Student: A tryptophan sits on a helix at one site on general stress protein 26 (GSP26), with phenylalanine, tyrosine and several charged residues sharing the surface. What does a 64-residue minibinder need there?

The target sequence is: MNKTELEQNIVKALKNNPFCSFSTVENGKPKSRYMALFNDGMNIHLATNRRTHKVEELENNPNVSLLLGYEAGGSKEVVEIEGTCEVTKNENLREEVWNDELKAWFDGPNDPNYVILDITPVRIEYTGKDHEHQVWEQ

The starting binder is: DEEGEEKLIEIIQLLEKAAKLVAELYRIAAEGGDDEDLDRLESLYFRIMFVIYQVKRVLEEIYQ

Co-folded model of the target and the binder:
Amino acid sequence: MNKTELEQNIVKALKNNPFCSFSTVENGKPKSRYMALFNDGMNIHLATNRRTHKVEELENNPNVSLLLGYEAGGSKEVVEIEGTCEVTKNENLREEVWNDELKAWFDGPNDPNYVILDITPVRIEYTGKDHEHQVWEQ
Amino acid sequence: DEEGEEKLIEIIQLLEKAAKLVAELYRIAAEGGDDEDLDRLESLYFRIMFVIYQVKRVLEEIYQ
Repeated sequence: MNKTELEQNIVKALKNNPFCSFSTVENGKPKSRYMALFNDGMNIHLATNRRTHKVEELENNPNVSLLLGYEAGGSKEVVEIEGTCEVTKNENLREEVWNDELKAWFDGPNDPNYVILDITPVRIEYTGKDHEHQVWEQ
Repeated sequence: DEEGEEKLIEIIQLLEKAAKLVAELYRIAAEGGDDEDLDRLESLYFRIMFVIYQVKRVLEEIYQ
């Protein structure tokens, strides 16, 4: 599979599996929580409240891991992303990610607590529904 | 069958109500300055949403 085809499969898998286990490093220890993932092609973002501990963790250590698609029973596609995360208030990204589900969390795209987690993938491991394993690298 | 499909739809509706209650708890904690709870409530909400997603997949693959 060439890199363009792999990226197309990854993009489709991200759309089909929009909830992830998002892992950060706090004082040398892994911490994980469930989050929604938003993507525009290979551009990967999450939204969070700047007051959460994960934002402080990322300012100290930007290394992250995301796991999507894994289900009990093991028959679904899986995406594992290793990379770095920048916490940003970039206006264009906030508007791009903004949707009705975020109204439960924020008073609008200009809420001062609304921040974007901008992911830069370094390595992505993709396991398709046919169980073939592919590796994407920057 | 139609009875199985109706049960799955009911399960989704109950989970959506639970998710809404968690979001309300989040807003209360955020307004009260209880930052300790924000990560936990955020995670709980999305764990419920993930289960809703899984049930919807079963509904689509078996009944629709």

Tutor: Every structure and binding outcome here is a computer prediction, with nothing measured in an assay. Each step alters the best design so far, called the template. The starting binder cannot be placed reliably on the target.

Student: Does L41I+F46R, in its second helix, make it a weaker binder?

Tutor: Binder Leu41 and Phe46 have no dependable contacts to compare. Yes, it is predicted to be weaker, so the template stays. The variant cannot be placed reliably either. Trading an aromatic ring for a charge may be costly, but the two substitutions are not separated.

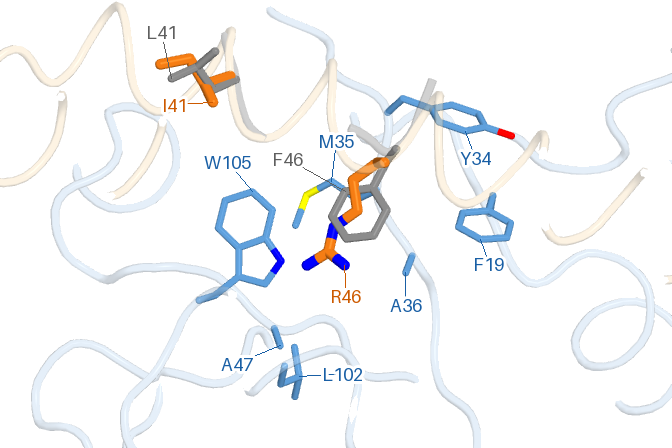
F46R and L41I are shown with old side chains in gray, new ones in orange, and target residues including Phe19, Tyr34 and Trp105 in blue. Only one of the repeated predictions is pictured each time, with dashes for its possible hydrogen bonds; the discussion ignores those that don't recur across predictions.

Student: Binder Arg27, in the first helix, also has no known partner. Does R27K leave binding intact?

Tutor: Yes, predicted binding is essentially untouched, and the template stands. Lys27 is modelled against target Trp105, with a salt bridge to Asp107. Keeping a long, positive side chain probably changes little.

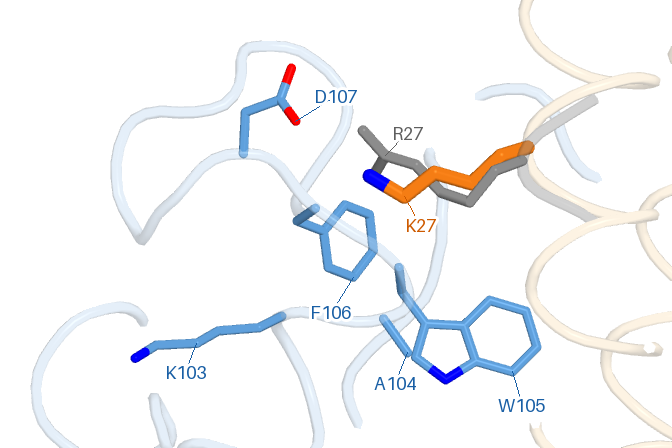
R27K is shown with target Ala104, Trp105 and Asp107.

Student: Is F46L likely to strengthen binding, with the contacts of binder Phe46 still uncertain?

Tutor: No, it is predicted to be about neutral and is not kept. Leu46 only grazes target Phe19, Tyr34, Met35 and Ala36, perhaps too lightly to anchor the binder.

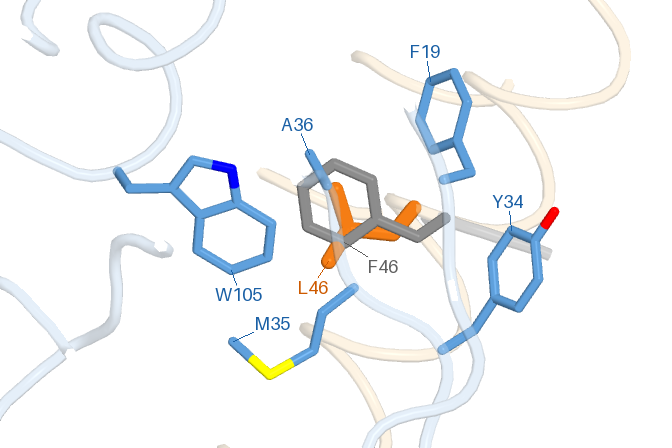
F46L is shown with target Phe19, Tyr34, Met35, Ala36 and Trp105.

Student: R47G+V58R changes second-helix residues with no established contacts. Does this variant bind more tightly or more loosely than the template?

Tutor: More tightly, by prediction, and it becomes the template. Binder Gly47 brushes target Tyr34, while binder Arg58 has no consistent partner. Removing a bulky arginine may let the helix settle closer, though neither substitution can take the credit alone.

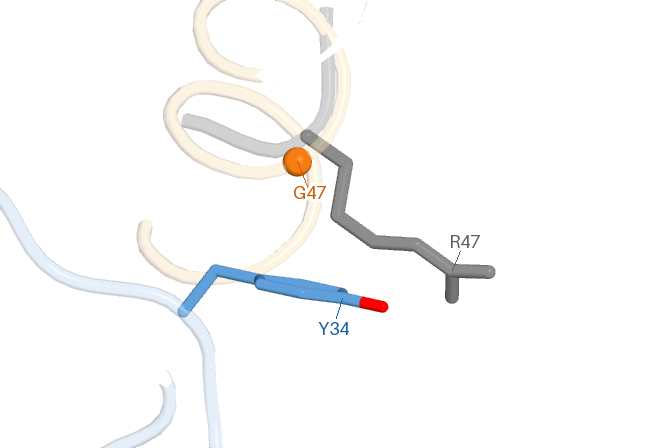
R47G is shown with target Tyr34.

Student: Binder Met49, in the second helix, rests on target Phe19. Is complex formation favoured or disfavoured by M49R?

Tutor: Neither, in the prediction, so Met49 stays. Arg49 still lies against Phe19 and adds a salt bridge to target Glu101. Its hydrocarbon stem probably stands in for methionine, and salt bridges exposed to water often add little.

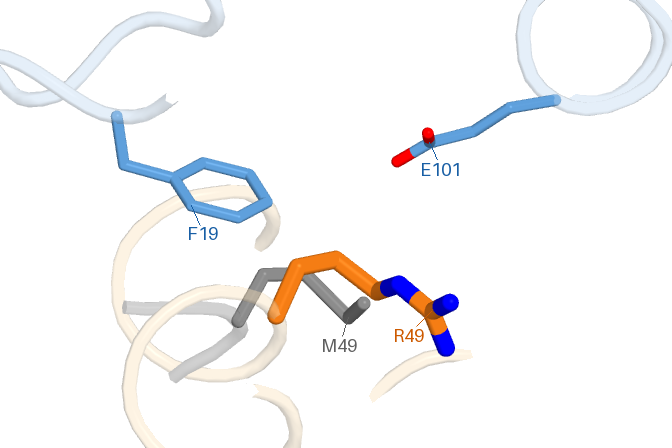
M49R is shown with target Phe19 and Glu101.

Student: Binder Arg27 now lies on target Trp105, hydrogen-bonds to its backbone and pairs with Asp107. Asp34, in the binder's loop, skims target Arg51. Does R27H+D34N hurt binding?

Tutor: No, computed binding is essentially unchanged, and neither is kept. His27 stays against Trp105 and bonds to the backbone of target Ala104, while Asn34 makes no lasting contact. The Asp107 salt bridge appears dispensable.

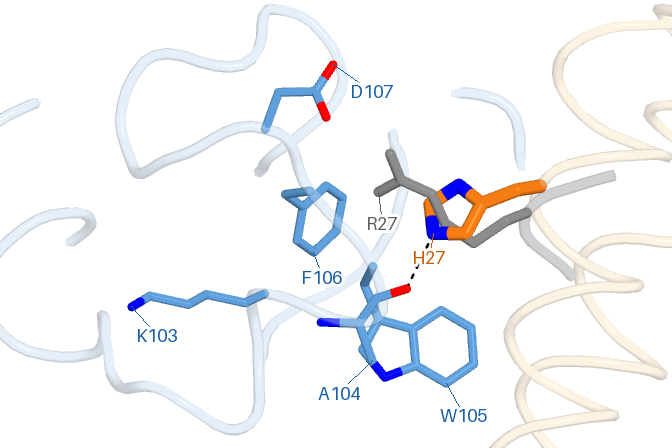
R27H is shown with target Ala104, Trp105 and Asp107.

Student: Binder Phe50, in the second helix, leans on target Phe19. Does F50L make a weaker binder?

Tutor: No, a stronger one is predicted, and Leu50 joins the template. It meets both Phe19 and Tyr34 of the target. The smaller side chain, still hydrophobic, may fit against these aromatics more easily than another rigid ring does.

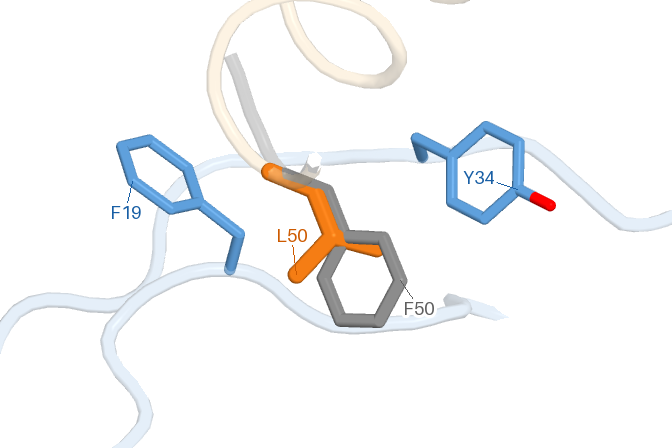
F50L is shown with target Phe19 and Tyr34.

Student: In this template, binder Arg27 has lost its Asp107 salt bridge and hydrogen-bonds to the target backbone at Ala104 instead of Trp105. Does R27Q leave binding intact?

Tutor: Yes, it is essentially untouched in the model, and Arg27 remains. Gln27 makes the same bond to Ala104, which suggests that a neutral donor serves as well as a charged one.

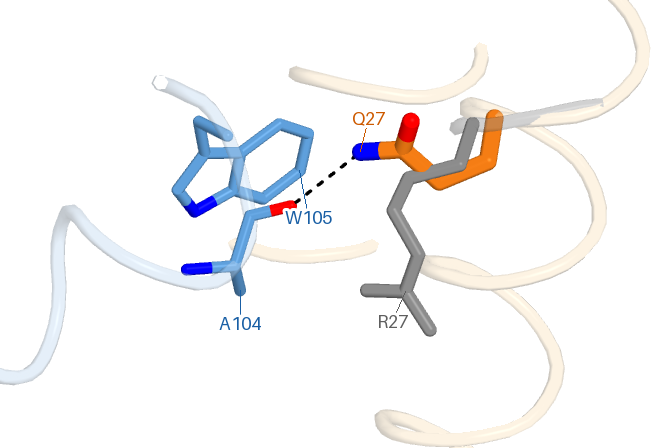
R27Q is shown with target Ala104 and Trp105.

Student: Binder Tyr53, in the second helix, contacts target Asn16, Pro18 and Phe19 and hydrogen-bonds to the Asn16 backbone. Is Y53H likely to strengthen binding?

Tutor: Yes, the prediction improves, and His53 is carried forward. It keeps the backbone bond and the contacts with Pro18 and Phe19, but no longer presses against Asn16. Elsewhere, binder Arg27 trades its Ala104 bond for the Asp107 salt bridge again. A compact ring may make the hydrogen bond with less crowding, although the contacts alone do not explain the gain.

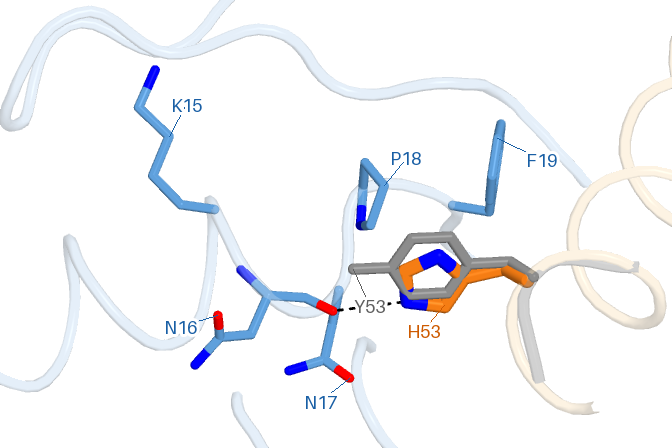
Y53H is shown with target Asn16, Pro18 and Phe19.

Student: In the binder's first helix, Ala23 just reaches target Ala104, and the Ala30 backbone hydrogen-bonds to target Arg51. Is complex formation favoured or disfavoured by A23F+A30E?

Tutor: Favoured, as modelled, and both enter the template. Phe23 packs against target Ala104 and Trp105. Glu30 keeps the backbone bond and adds a hydrogen bond to target Asn49, while binder Arg27 loses its salt bridge. The larger side chains probably reach surface that alanine leaves unused, but their shares of the gain are unknown.

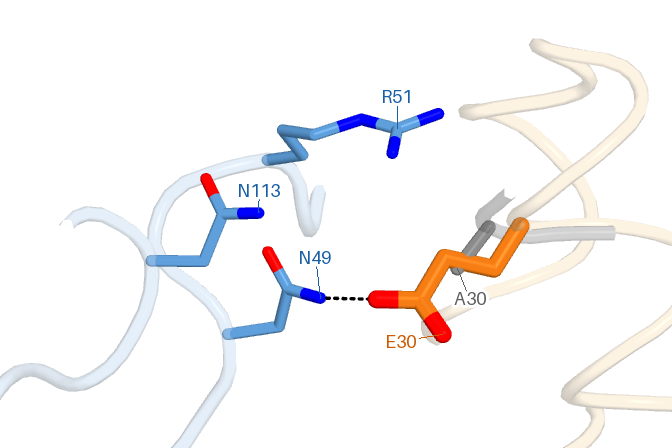
A30E is shown with target Asn49, Arg51 and Asn113.

Student: Binder Gln54, in the second helix, sits against target Glu71. Does the Q54N variant bind more tightly or more loosely?

Tutor: Neither; it is expected to bind about as well, and Gln54 stays. Asn54 still touches Glu71, so the length of this amide side chain seems unimportant.

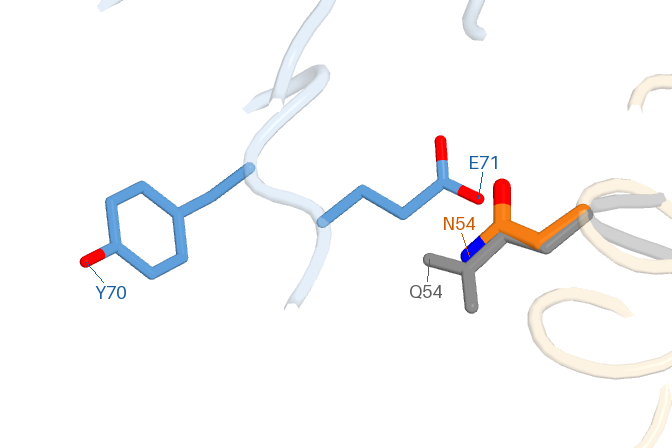
Q54N is shown with target Tyr70 and Glu71.

Student: Gly33, in the binder's loop, grazes target Arg51, while Asp35, in its second helix, packs against that arginine and forms a salt bridge with it. Does G33N+D35G hurt binding?

Tutor: No, predicted binding is essentially unchanged, and the template stands. Asn33 still only grazes Arg51. Gly35 gives up the bridge but forms a backbone-to-backbone hydrogen bond with target His53, and the backbone of binder Gly32 bonds to Arg51. Binder Glu36 pairs with target Lys31 but also nears the like-charged target Glu26. Gains and losses may cancel.

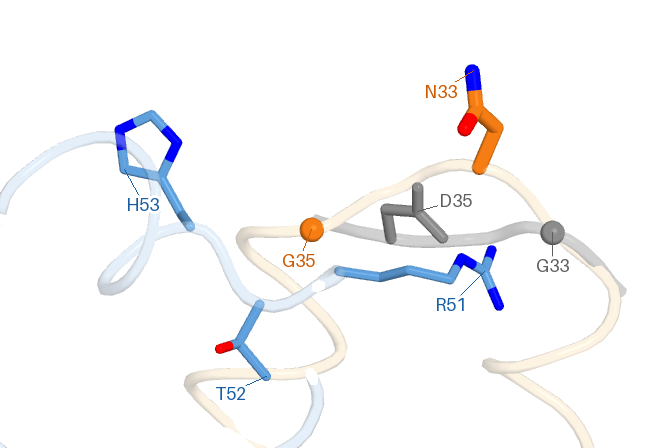
D35G and G33N are shown with target Arg51, Thr52 and His53.

Student: Binder Phe46 now nestles among target Phe19, Tyr34, Met35, Ala36 and Trp105. Does F46I make a weaker binder?

Tutor: Yes, weaker by prediction, so Phe46 stays. Ile46 keeps Phe19, Tyr34 and Met35 but loses Ala36 and Trp105. The ring probably spans a hydrophobic patch too wide for isoleucine. Leucine's neutral result comes from a template with no reliable placement, where there may be little packing to lose.

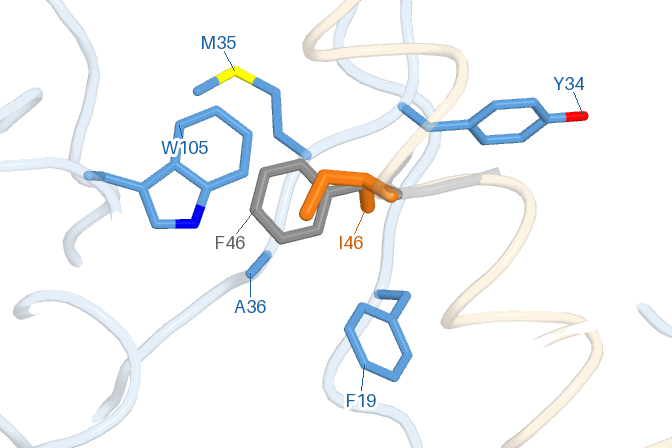
F46I is shown with target Phe19, Tyr34, Met35, Ala36 and Trp105.

Student: On the second helix, binder Asp39 forms salt bridges with target Arg33 and Lys54, packs against Thr52 and Lys54, and lies near the like-charged Glu57. Binder Arg57 hydrogen-bonds to target Asn17 and the Asn16 backbone and pairs with Glu71. Does D39A+R57H leave binding intact?

Tutor: No, it impairs predicted binding and is dropped. Ala39 retains only Thr52, and His57 has no stable contact. Binder Leu38 gains a contact with target Asn49, but binder Tyr26 loses its bond to that residue, and binder Glu42 and Gln54 come away from target Trp105 and Glu71, respectively. Losing complementary charges at both ends of the helix is the likely cause, though either substitution could dominate.

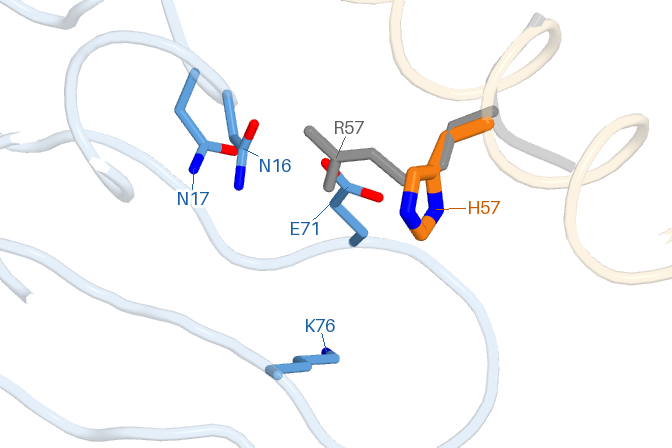
R57H is shown with target Asn16, Asn17, Glu71 and Lys76.

Student: Binder Glu30 bonds to target Asn49 and Arg51, and binder Leu50 rests on target Phe19 and Tyr34. Is E30R+L50I likely to strengthen binding?

Tutor: No, it is predicted to weaken it, so the template stays. Arg30 keeps the backbone bond to Arg51 and reaches the backbone of target Trp105, but both it and binder Tyr26 lack the bonds to Asn49. Ile50 keeps the same partners. The lost Asn49 bonds may be responsible, although isoleucine's branching near the backbone also suits helices less well.

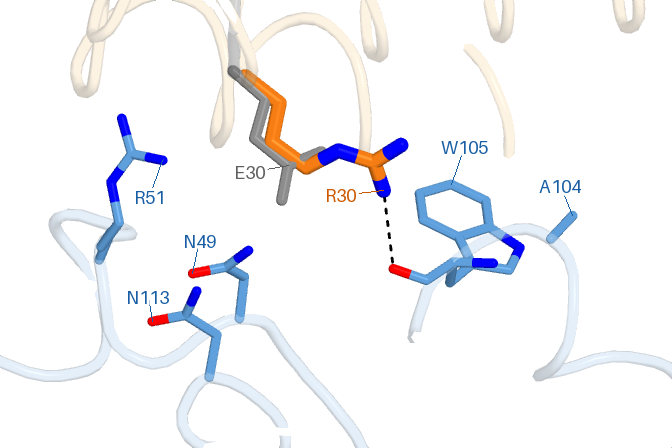
E30R is shown with target Asn49, Arg51 and Trp105.

Student: Binder Met49 and His53 both touch target Phe19, and that histidine also contacts target Pro18 and bonds to the Asn16 backbone. Does the M49S+H53E variant bind more tightly or more loosely?

Tutor: More loosely, in the prediction, and it is set aside. Both new residues touch Phe19, but Glu53 loses Pro18 and the backbone bond. Binder Arg57 loses its bond to target Asn17, and binder Glu61 its salt bridge to target Lys76, while binder Asp39 gains a bond to the backbone of target His53. The far end of the helix probably loosens, though the blame cannot be divided between the substitutions.

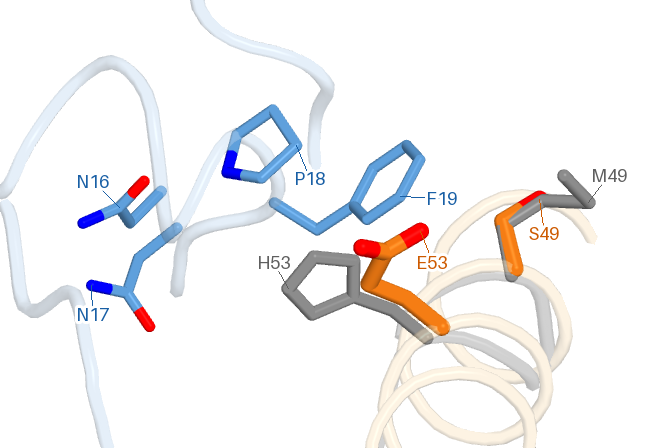
H53E and M49S are shown with target Asn16, Asn17, Pro18 and Phe19.

Student: Binder Asp35 still packs and pairs with target Arg51. Is complex formation favoured or disfavoured by D35G alone?

Tutor: Neither; predicted formation is about the same, and Asp35 stays. Gly35 again bonds backbone to backbone with target His53. Binder Glu36 also hydrogen-bonds to that histidine, but approaches the like-charged target Glu57. The new bonds plausibly offset the lost bridge.

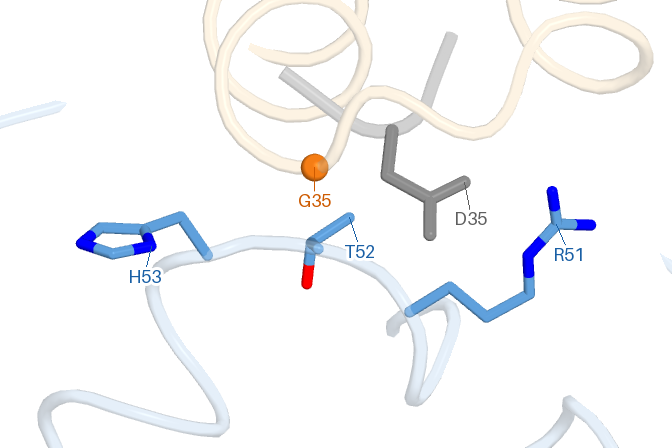
D35G is shown with target Arg51, Thr52 and His53.

Student: Which design comes out best overall?

Tutor: The template carrying A23F+A30E+R47G+F50L+Y53H+V58R. It is predicted to bind far better than the start, and its interface is modelled with confidence.

Its sequence is: DEEGEEKLIEIIQLLEKAAKLVFELYRIAEEGGDDEDLDRLESLYFGIMLVIHQVKRRLEEIYQ

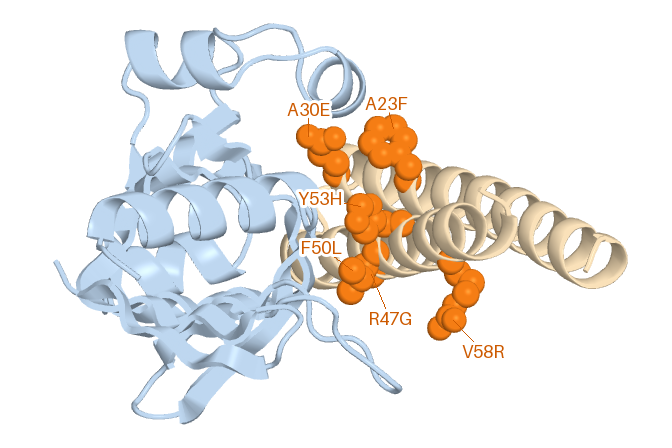
The whole final complex is shown with the target in pale blue, the binder in pale orange, and side chains that differ from the start as orange spheres.

Student: What does this target want from a binder?

Tutor: The predictions favour a hydrophobic centre. Binder Phe46 spans the patch from target Phe19 to Trp105, Leu50 meets target Phe19 and Tyr34, and Met49 adds to the packing on Phe19. Binder aromatics Phe23, Tyr26 and Tyr45 gather on the target's tryptophan. Glycine at binder position 47 may make room, though it, like Phe23 and Glu30, is supported only as part of a pair.

Around that centre, they favour matched polar groups. Binder Tyr26 and Glu30 hydrogen-bond to target Asn49. Acidic binder Asp39 and Glu42 meet the positive patch of target Arg33 and Lys54. Farther along, the compact binder His53 bonds to the target's Asn16 backbone, binder Arg57 engages target Asn16, Asn17 and Glu71, and binder Glu61 pairs with target Lys76.

Binder positions 27, 33 to 35 and 54 tolerate the substitutions tried, and an extra salt bridge from position 49 brings no predicted gain. The predictions disfavour isoleucine in place of the ring at 46, as well as paired substitutions that remove the charges at 39 and 57, break the bonds to target Asn49, or shrink residue 49 while making 53 acidic.